# Shaping a nanobody interface against a GlxA family regulator

The target is a GlxA family transcriptional regulator with an amidase domain, from Bradyrhizobium; the sequence studied may represent one domain. The binder is a 112-residue nanobody. All structures and binding changes described here are computational predictions rather than observations.

Target sequence: MFSPPVTGSAAQLLLSAHAAEIVVHALFGERGWIAADPATDLQWTRLQSVKQRMDADLAYPWSIDELARNAGLSRRSFNQKFRMAYGQSAIDYLRAQRLDAARAFLIHQRLSVTEAAYRVGYAHPANFATAFRRRFGHSPSHYQ

Starting binder sequence: EVQLVESGGGLVQAGGSLRLSCVASGISVERSFMAWYRQPPGNERDWVATIFLSSTTYADSVKGRFTVSRDNAKNTLYLQMNSLEPEDTATYYCWDIQNDIWGQGTLVTVSS

This is the structural model for those sequences.
């Protein structure tokens, strides 16, 4: 049961500050004060598992539909929960992880720009170079 | 009753370090999907870091400077903040994502 109090609760602050992004608590065990709904716990566990899979295979062509399905959530609910848990959309997260990994490849493995782009899942090196410059302030050729 | 209580905030000079604590009661920090958020003065709340089991994830703005950890025996979540910058000035909150439980926050002020 989710019932934010008028004062003193971060849940109250969240609702008042982010009303347009409302998401949306549990039954609890015997004498325990842990109020965890097993179905809700499974959704968060699956979302974390999906995030770990993205981290492990950045080059795979992840789509929002596939990520949400693997988490057992609608696309809208997945985006909302992912943003709540990790502060950004799953696609923005994936882009950041790919660019960080590509930078490491350029620096530590001395890959070409084209090789680094393909290694992290960019189909087009020009799109990679644009995104890289936006994130790091210089082109990937800086490390050549 | 489930409660999260943050502490360890205060005034610190730029470049300094500070460790925040979040003591939990009524839940287990070991088994919880937990996050740190912060709200800079006059601004919206920003995500800082998330921890679940052995996985930690950080916002770009704090990566490499902040570390989340747990002490399961004390049922406490920590945020170690190093190389603090004036932009880090905010009220810091811990959050139990699964149960939607927030603490009341602890203020960190970083001066030049």
């Amino acid at each position: 049961m989710f019932s934010p109090p008028v004062t003193g609760s971060a849940a109250q602050l969240l609702l008042s500050a982010h009303a347009a992004e409302i998401v949306v608590h549990a039954l609890f065990g015997e004498r325990g004060w842990i109020a965890a709904d097993p179905a809700t716990d499974l959704q968060w566990t699956r979302l974390q598992s999906v995030k770990q899979r993205m981290d492990a295979d950045l080059a795979y062509p992840w789509s929002i539909d596939e990520l949400a399905r693997n988490a057992g959530l609608s696309r809208r609910s997945f985006n909302q929960k992912f943003r709540m848990a990790y502060g950004q959309s799953a696609i923005d997260y994936l882009r950041a992880q790919r660019l960080d990994a590509a930078r490491a490849f350029l620096i530590h493995q001395r890959l070409s720009v084209t090789e680094a782009a393909y290694r992290v899942g960019y189909a087009h090196p020009a799109n990679f170079a644009t995104a890289f410059r936006r994130r790091f302030g210089h082109s990937p050729s800086h490390y050549q | 009753e489930v409660q999260l209580v943050e502490s360890g905030g205060g005034l610190v000079q730029a470049g300094g370090s500070l460790r925040l604590s979040c003591v939990a009661s009524g839940i287990s920090v070991e088994r919880s999907f937990m996050a740190w958020y912060r709200q800079p003065p006059g601004n919206e709340r920003d995500w800082v870091a998330t921890i679940f089991l052995s996985s930690t994830t950080y916002a770009d703005s704090v990566k490499g400077r902040f570390t989340v950890s747990r002490d399961n025996a004390k049922n406490t979540l920590y945020l170690q903040m190093n190389s603090l910058e004036p932009e880090d000035t905010a009220t810091y909150y811990c959050w139990d994502i699964q149960n939607d439980i927030w603490g009341q926050g602890t203020l960190v002020t970083v001066s030049s």

Numbering is sequential along each chain and follows no antibody scheme. The site is mostly helical, including target D41, W44, T45, Q48, K51 and R83 to Y86, with a loop from G32 to A36 alongside.

Initially, binder F33 and I97 lie against target W44 and A85, while binder Y37, W47 and T50 hydrogen-bond to the backbone of target M84 or A85. The binder's CDR1 loop meets target I34, and CDR2 meets target Q48 and K51. Each design is made from, and compared with, the baseline, meaning the best design so far.

## The surface around target W44 and its borders

If G26A and I97L are applied to the binder, binding is predicted to go up. In CDR1, A26 keeps the backbone hydrogen bond to target I34 and adds packing against it. In CDR3, L97 retains target W44 and A85 and also reaches M84. The pose shifts, and binder F33 leaves target Y86. Both mutations plausibly improve the nonpolar fit, though neither is isolated. This design becomes the baseline.

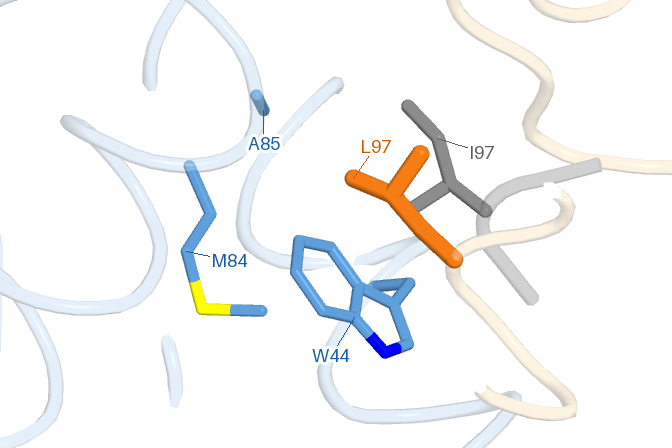
Binder I97L with target W44, M84 and A85; close-ups show the old side chain in gray, the new in orange and target residues in blue. Each close-up shows one of several predicted models, with close polar atoms joined by dashes; the description keeps to bonds found in a majority of the models.

Following F52Y and N99S, predicted binding is greatly reduced. In the baseline, F52 in CDR2 rests on target T45 and Q48, and N99 in CDR3 only grazes target A36. The variant has no reliable pose, and these contacts do not explain why two modest changes cost so much.

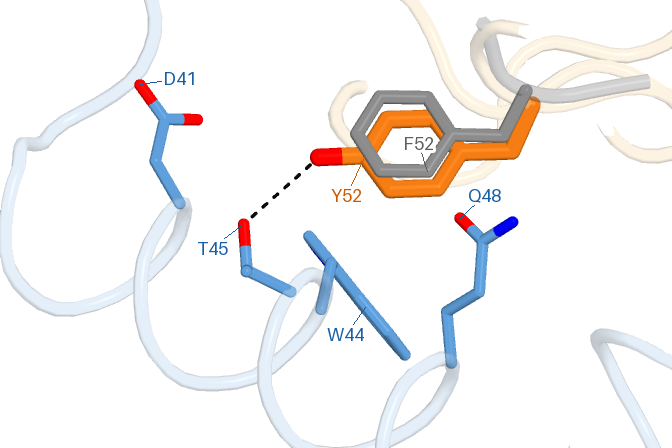
Binder F52Y with target D41, W44, T45 and Q48.

T57S and Q98R in the binder give a design expected to be on par with the baseline. In CDR3, R98 replaces a hydrogen bond to target D41 with a salt bridge and lies against target A36, D41 and W44. In CDR2, S57 keeps target Y86 but loses K51, and F52 leaves target T45. The gains and losses may cancel, and neither mutation is kept.

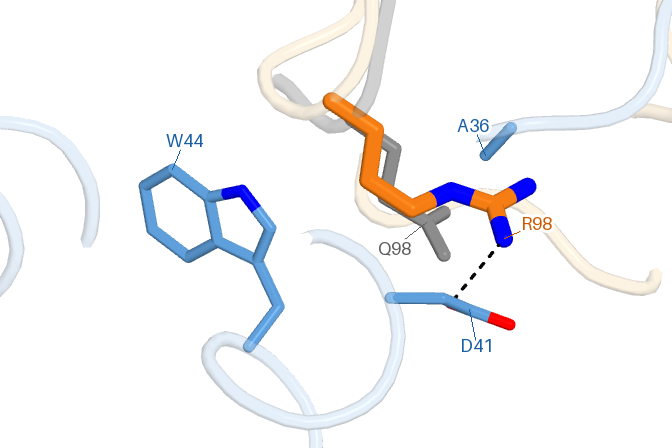
Binder Q98R with target A36, D41 and W44.

If I27K and S32W are introduced into CDR1, modelled binding goes down. K27 settles on target W33, which isoleucine only brushed, while W32, like serine, finds no steady partner. The pose shifts, and binder A26 loses both its hydrogen bond and its packing with target I34, a plausible source of the decline.

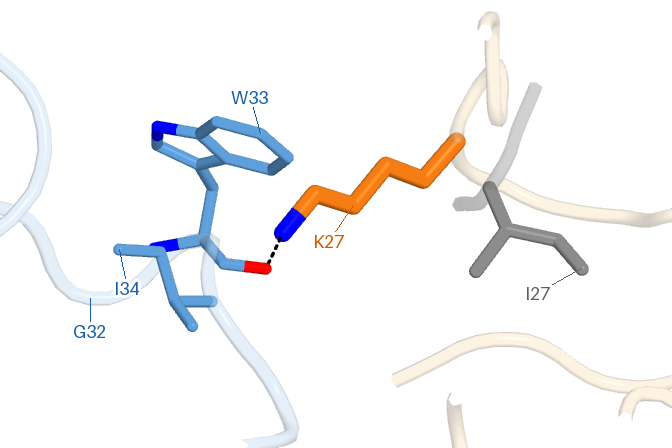
Binder I27K with target G32, W33 and I34, the old binder superposed on the new pose.

## The patch at target M84, A85 and Y86

Following F33L and L97D, predicted binding falls steeply, and no dependable pose emerges. Binder F33 and L97 previously covered target W44 and A85, with L97 also on M84. Burying aspartate there would probably strip water from a charge without offering it a partner, although losing the aromatic ring of F33 may also matter.

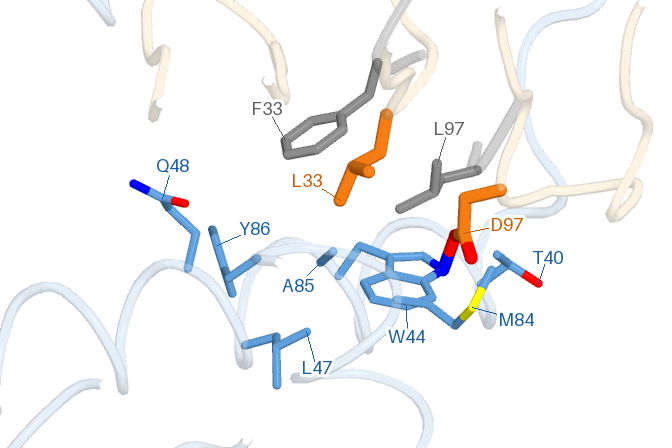
Binder L97D and F33L with target W44, M84, A85 and Y86.

T50F and L97F yield what is expected to be a far poorer binder than the baseline, one that cannot be placed with confidence. T50 in CDR2 had hydrogen-bonded to the backbone of target A85 and touched Y86. Phenylalanine lacks that hydroxyl, and large rings at binder positions 50 and 97 may crowd the patch.

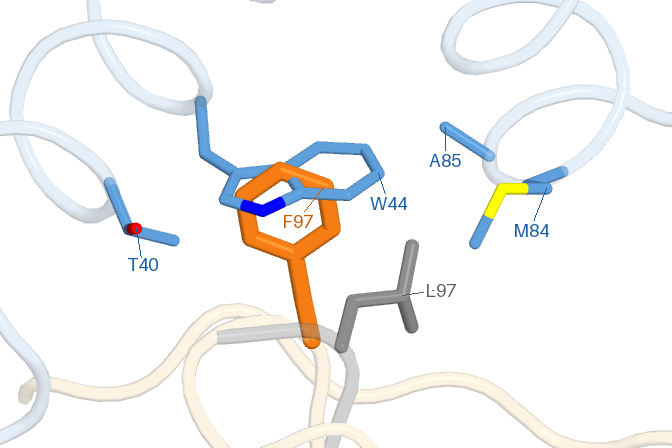
Binder L97F, superposed on the earlier pose, with target T40, W44, M84 and A85.

If R31T and T50H are applied, binding is predicted to drop sharply, again without a reliable pose. R31 in CDR1 had rested on target F28. Histidine can form hydrogen bonds, but its ring may not fit where binder T50 meets the backbone of target A85. Either mutation could be responsible.

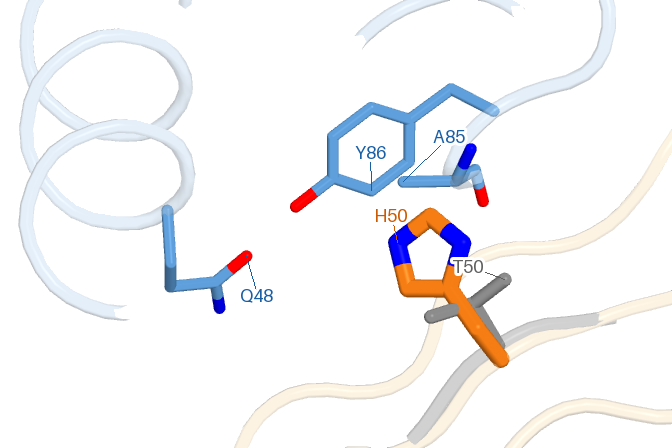
Binder T50H, superposed on the earlier pose, with target Q48, A85 and Y86.

## The helix from target D41 to K51

Following F52I and T57P in CDR2, computed binding is much reduced. P57 keeps target Y86 but cannot make threonine's hydrogen bond to target K51. In a shifted pose, I52 meets target W44, Q48 and Y86, while binder F33 loses target A85 and binder Q98 loses target W44. Proline may distort the backbone enough to outweigh the new contacts.

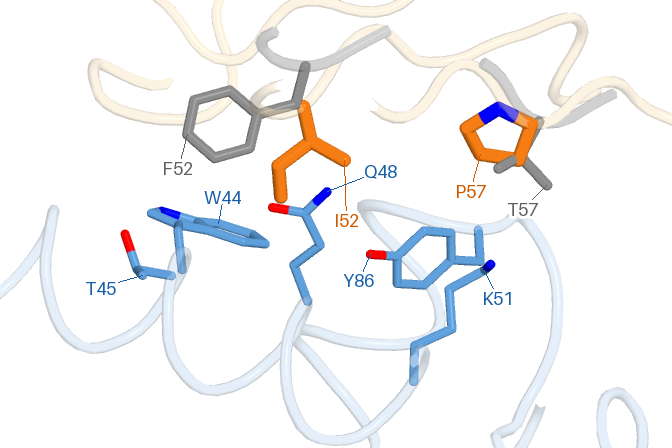
Binder F52I and T57P with target W44, T45, Q48, K51 and Y86.

T57M and Q98D make a binder predicted to be far weaker than the baseline, with no trustworthy pose. Methionine removes the hydroxyl that bonded to target K51 and adds length. Aspartate puts a negative charge where glutamine bonded to target D41, so repulsion may contribute.

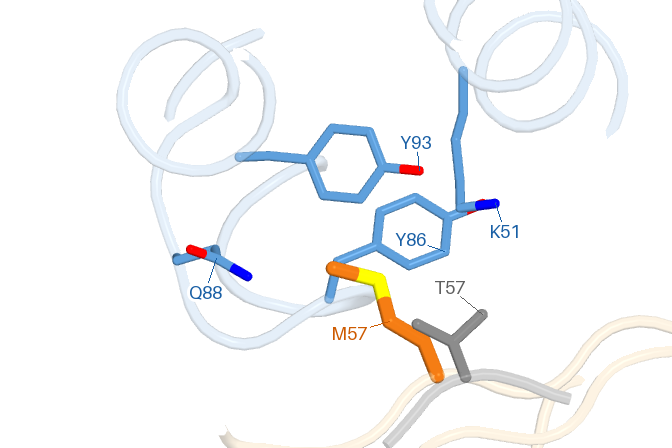
Binder T57M with target K51, Y86, Q88 and Y93.

If S32R and S55G are applied, binding is expected to stay flat. R32 in CDR1 gains a hydrogen bond to the backbone of target I34, while G55 in CDR2 gives up one to target Q48. As the pose shifts, binder Y37 gains a bond to the backbone of target R83, and binder T57 loses its bond to target K51. The exchanges appear to balance, and the baseline stands.

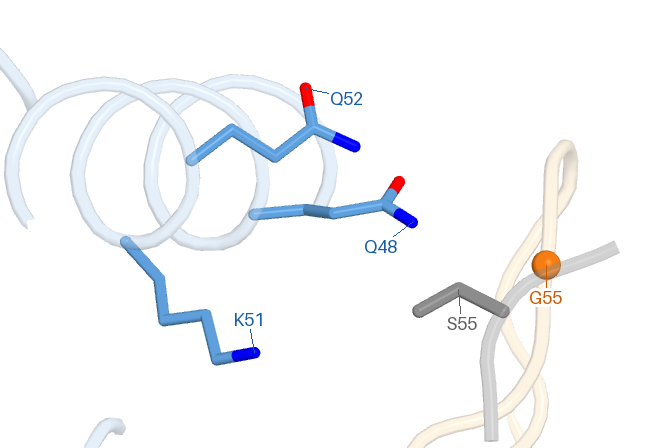
Binder S55G with target Q48, K51 and Q52.

Following R31H and F52G, predicted binding is essentially unaltered. H31 lies on target F28 as arginine did. G52 loses the ring's packing on target T45 and Q48, and binder S55 loses its hydrogen bond. Binder L53 and S54 now bond to target Q48 and Q52 respectively, which may compensate. Neither mutation is retained.

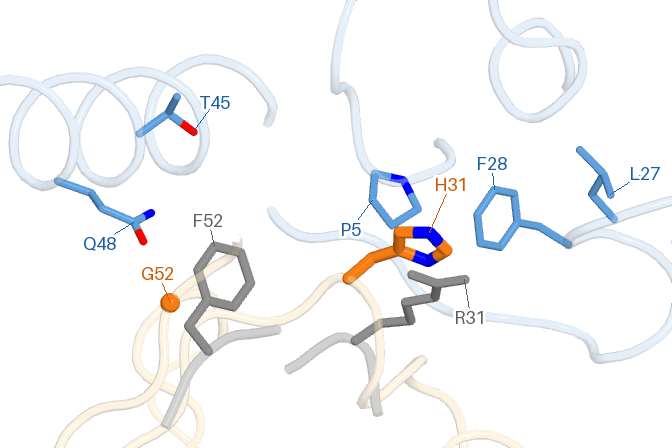
Binder F52G and R31H with target F28, T45 and Q48.

F33L and L97E in the binder are expected to leave it far poorer than the baseline, and its pose is unresolved. Glutamate is longer than aspartate but still brings charge to the nonpolar surface of target W44, M84 and A85. Because both acidic designs include F33L, the cost of the charge cannot be separated from that of the lost ring.

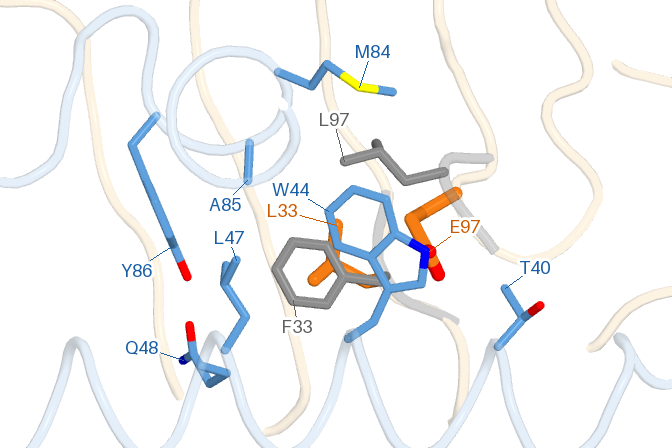
Binder L97E and F33L, superposed on the earlier pose, with target W44, M84, A85 and Y86.

## Contacts at target W33, M84, Q48 and K51

If S28N and W95Y are applied, modelled binding goes up. N28 in CDR1 lies against target W33 and Y95 in CDR3 against target M84, just as their predecessors did, while binder F52 loses target T45. The contacts do not explain the gain. Both mutations enter the baseline.

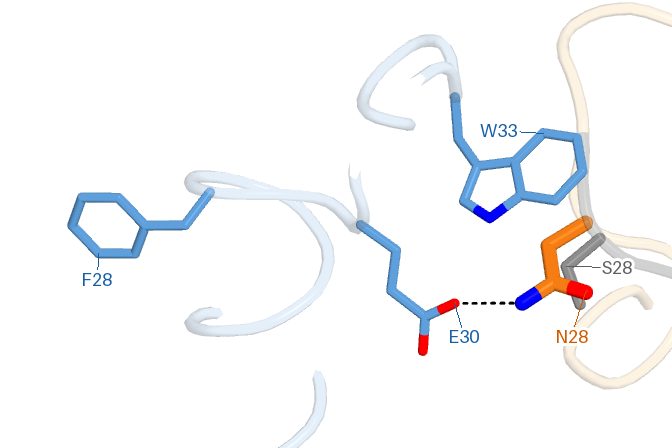
Binder S28N with target F28, E30 and W33.

Following F52Y and T57N, predicted binding is about the same. Y52 stays on target Q48, and N57 preserves both the hydrogen bond to target K51 and the packing on Y86, suggesting that another small polar residue can stand in for threonine. Packing on target I34 passes from binder A26 to I27. The baseline is unchanged.

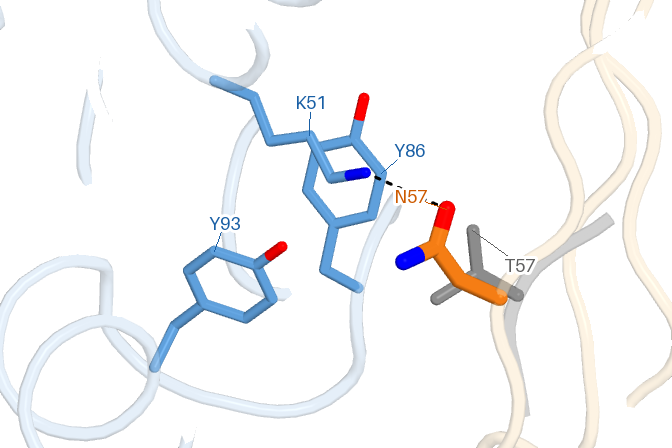
Binder T57N with target K51, Y86 and Y93.

S55A and T57K produce a binder predicted to be much poorer than the baseline, with no credible pose. The mutations remove the hydroxyls that bonded to target Q48 and K51. Since an earlier design tolerated losing binder S55, the likelier cause is a long, positive lysine beside target K51.

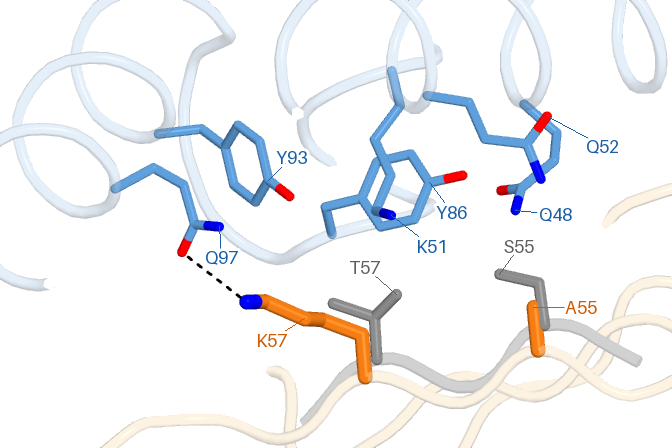
Binder T57K and S55A with target Q48, K51, Y86 and Y93.

## The CDR2 edge and the target loop

If F52Y and N99M are applied, binding is predicted to rise. Y52 keeps target Q48 and adds a hydrogen bond to T45. M99 lies across target A35 and A36, small nonpolar residues suited to methionine, where asparagine had no steady contact. Binder Q98 loses its bond to target D41. F52Y brought no gain with its earlier partners, which points toward M99 without isolating it. The pair joins the baseline.

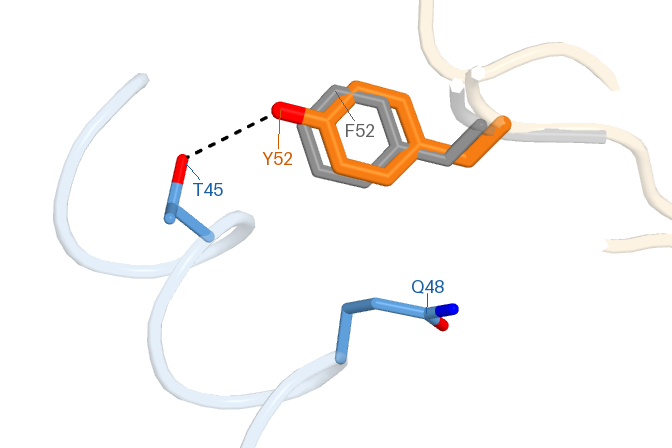
Binder F52Y with target T45 and Q48.

Following S54D and T57N in CDR2, computed binding is effectively unchanged. Binder position 54 has no steady partner before or after, and N57 again reproduces threonine's contacts with target K51 and Y86. Neither mutation is carried forward.

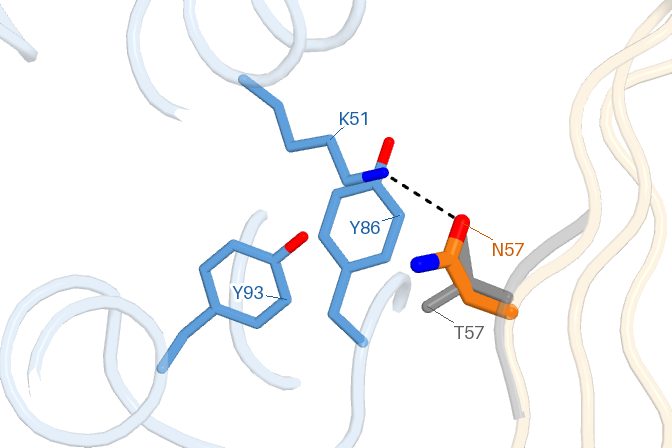
Binder T57N beside target K51, Y86 and Y93.

A26P and I27P in CDR1 give a binder expected to be poorer than the baseline. P26 still touches target I34, but their backbone hydrogen bond disappears, plausibly because proline lacks an amide hydrogen and constrains the loop. P27 has no steady contact. Binder N75 leaves target W33 and binder S55 loses its bond to target Q48, although binder Q98 regains target D41. The baseline stands.

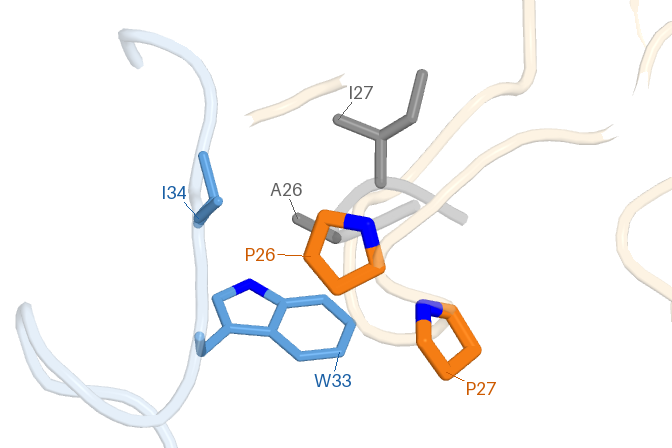
Binder A26P and I27P with target W33 and I34.

## The interface as a whole

The best design carries G26A, S28N, F52Y, W95Y, I97L and N99M. It is predicted to bind far better than the start, and its interface is modelled with confidence.

Final binder sequence: EVQLVESGGGLVQAGGSLRLSCVASAINVERSFMAWYRQPPGNERDWVATIYLSSTTYADSVKGRFTVSRDNAKNTLYLQMNSLEPEDTATYYCYDLQMDIWGQGTLVTVSS

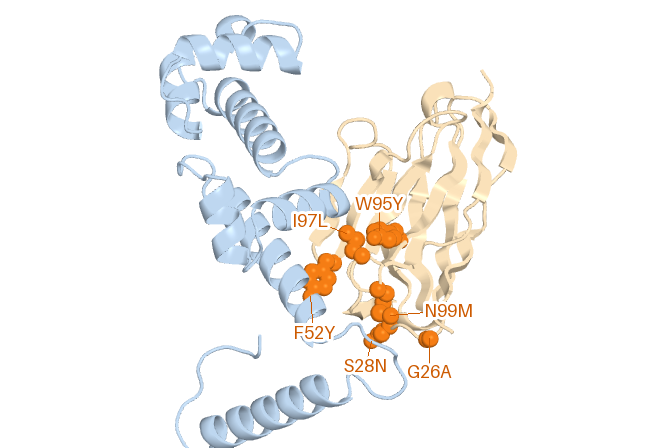
The whole final complex, with the target in pale blue, the binder in pale orange and side chains that differ from the start as orange spheres.

The predictions favor nonpolar cover for target W44, M84 and A85, supplied by binder F33, Y95 and L97. Around it, binder Y37, W47 and T50 hydrogen-bond to the target backbone. At the target loop, they favor alanine at binder position 26, with its backbone bond to target I34, asparagine at 28 against target W33, and a flexible hydrophobic residue at 99 over target A35 and A36.

In CDR2, position 57 suits a small polar residue such as threonine or asparagine. Position 52 is more permissive, with tyrosine able to bond to target T45, and the hydroxyl at binder position 55 can be spared when other contacts form.

The predictions disfavor acidic residues at binder positions 97 and 98, bulky rings at 50 and 97, proline or long side chains at 57, and CDR1 changes that break the backbone bond to target I34. Because every mutation is made as part of a pair, each of these preferences remains an inference.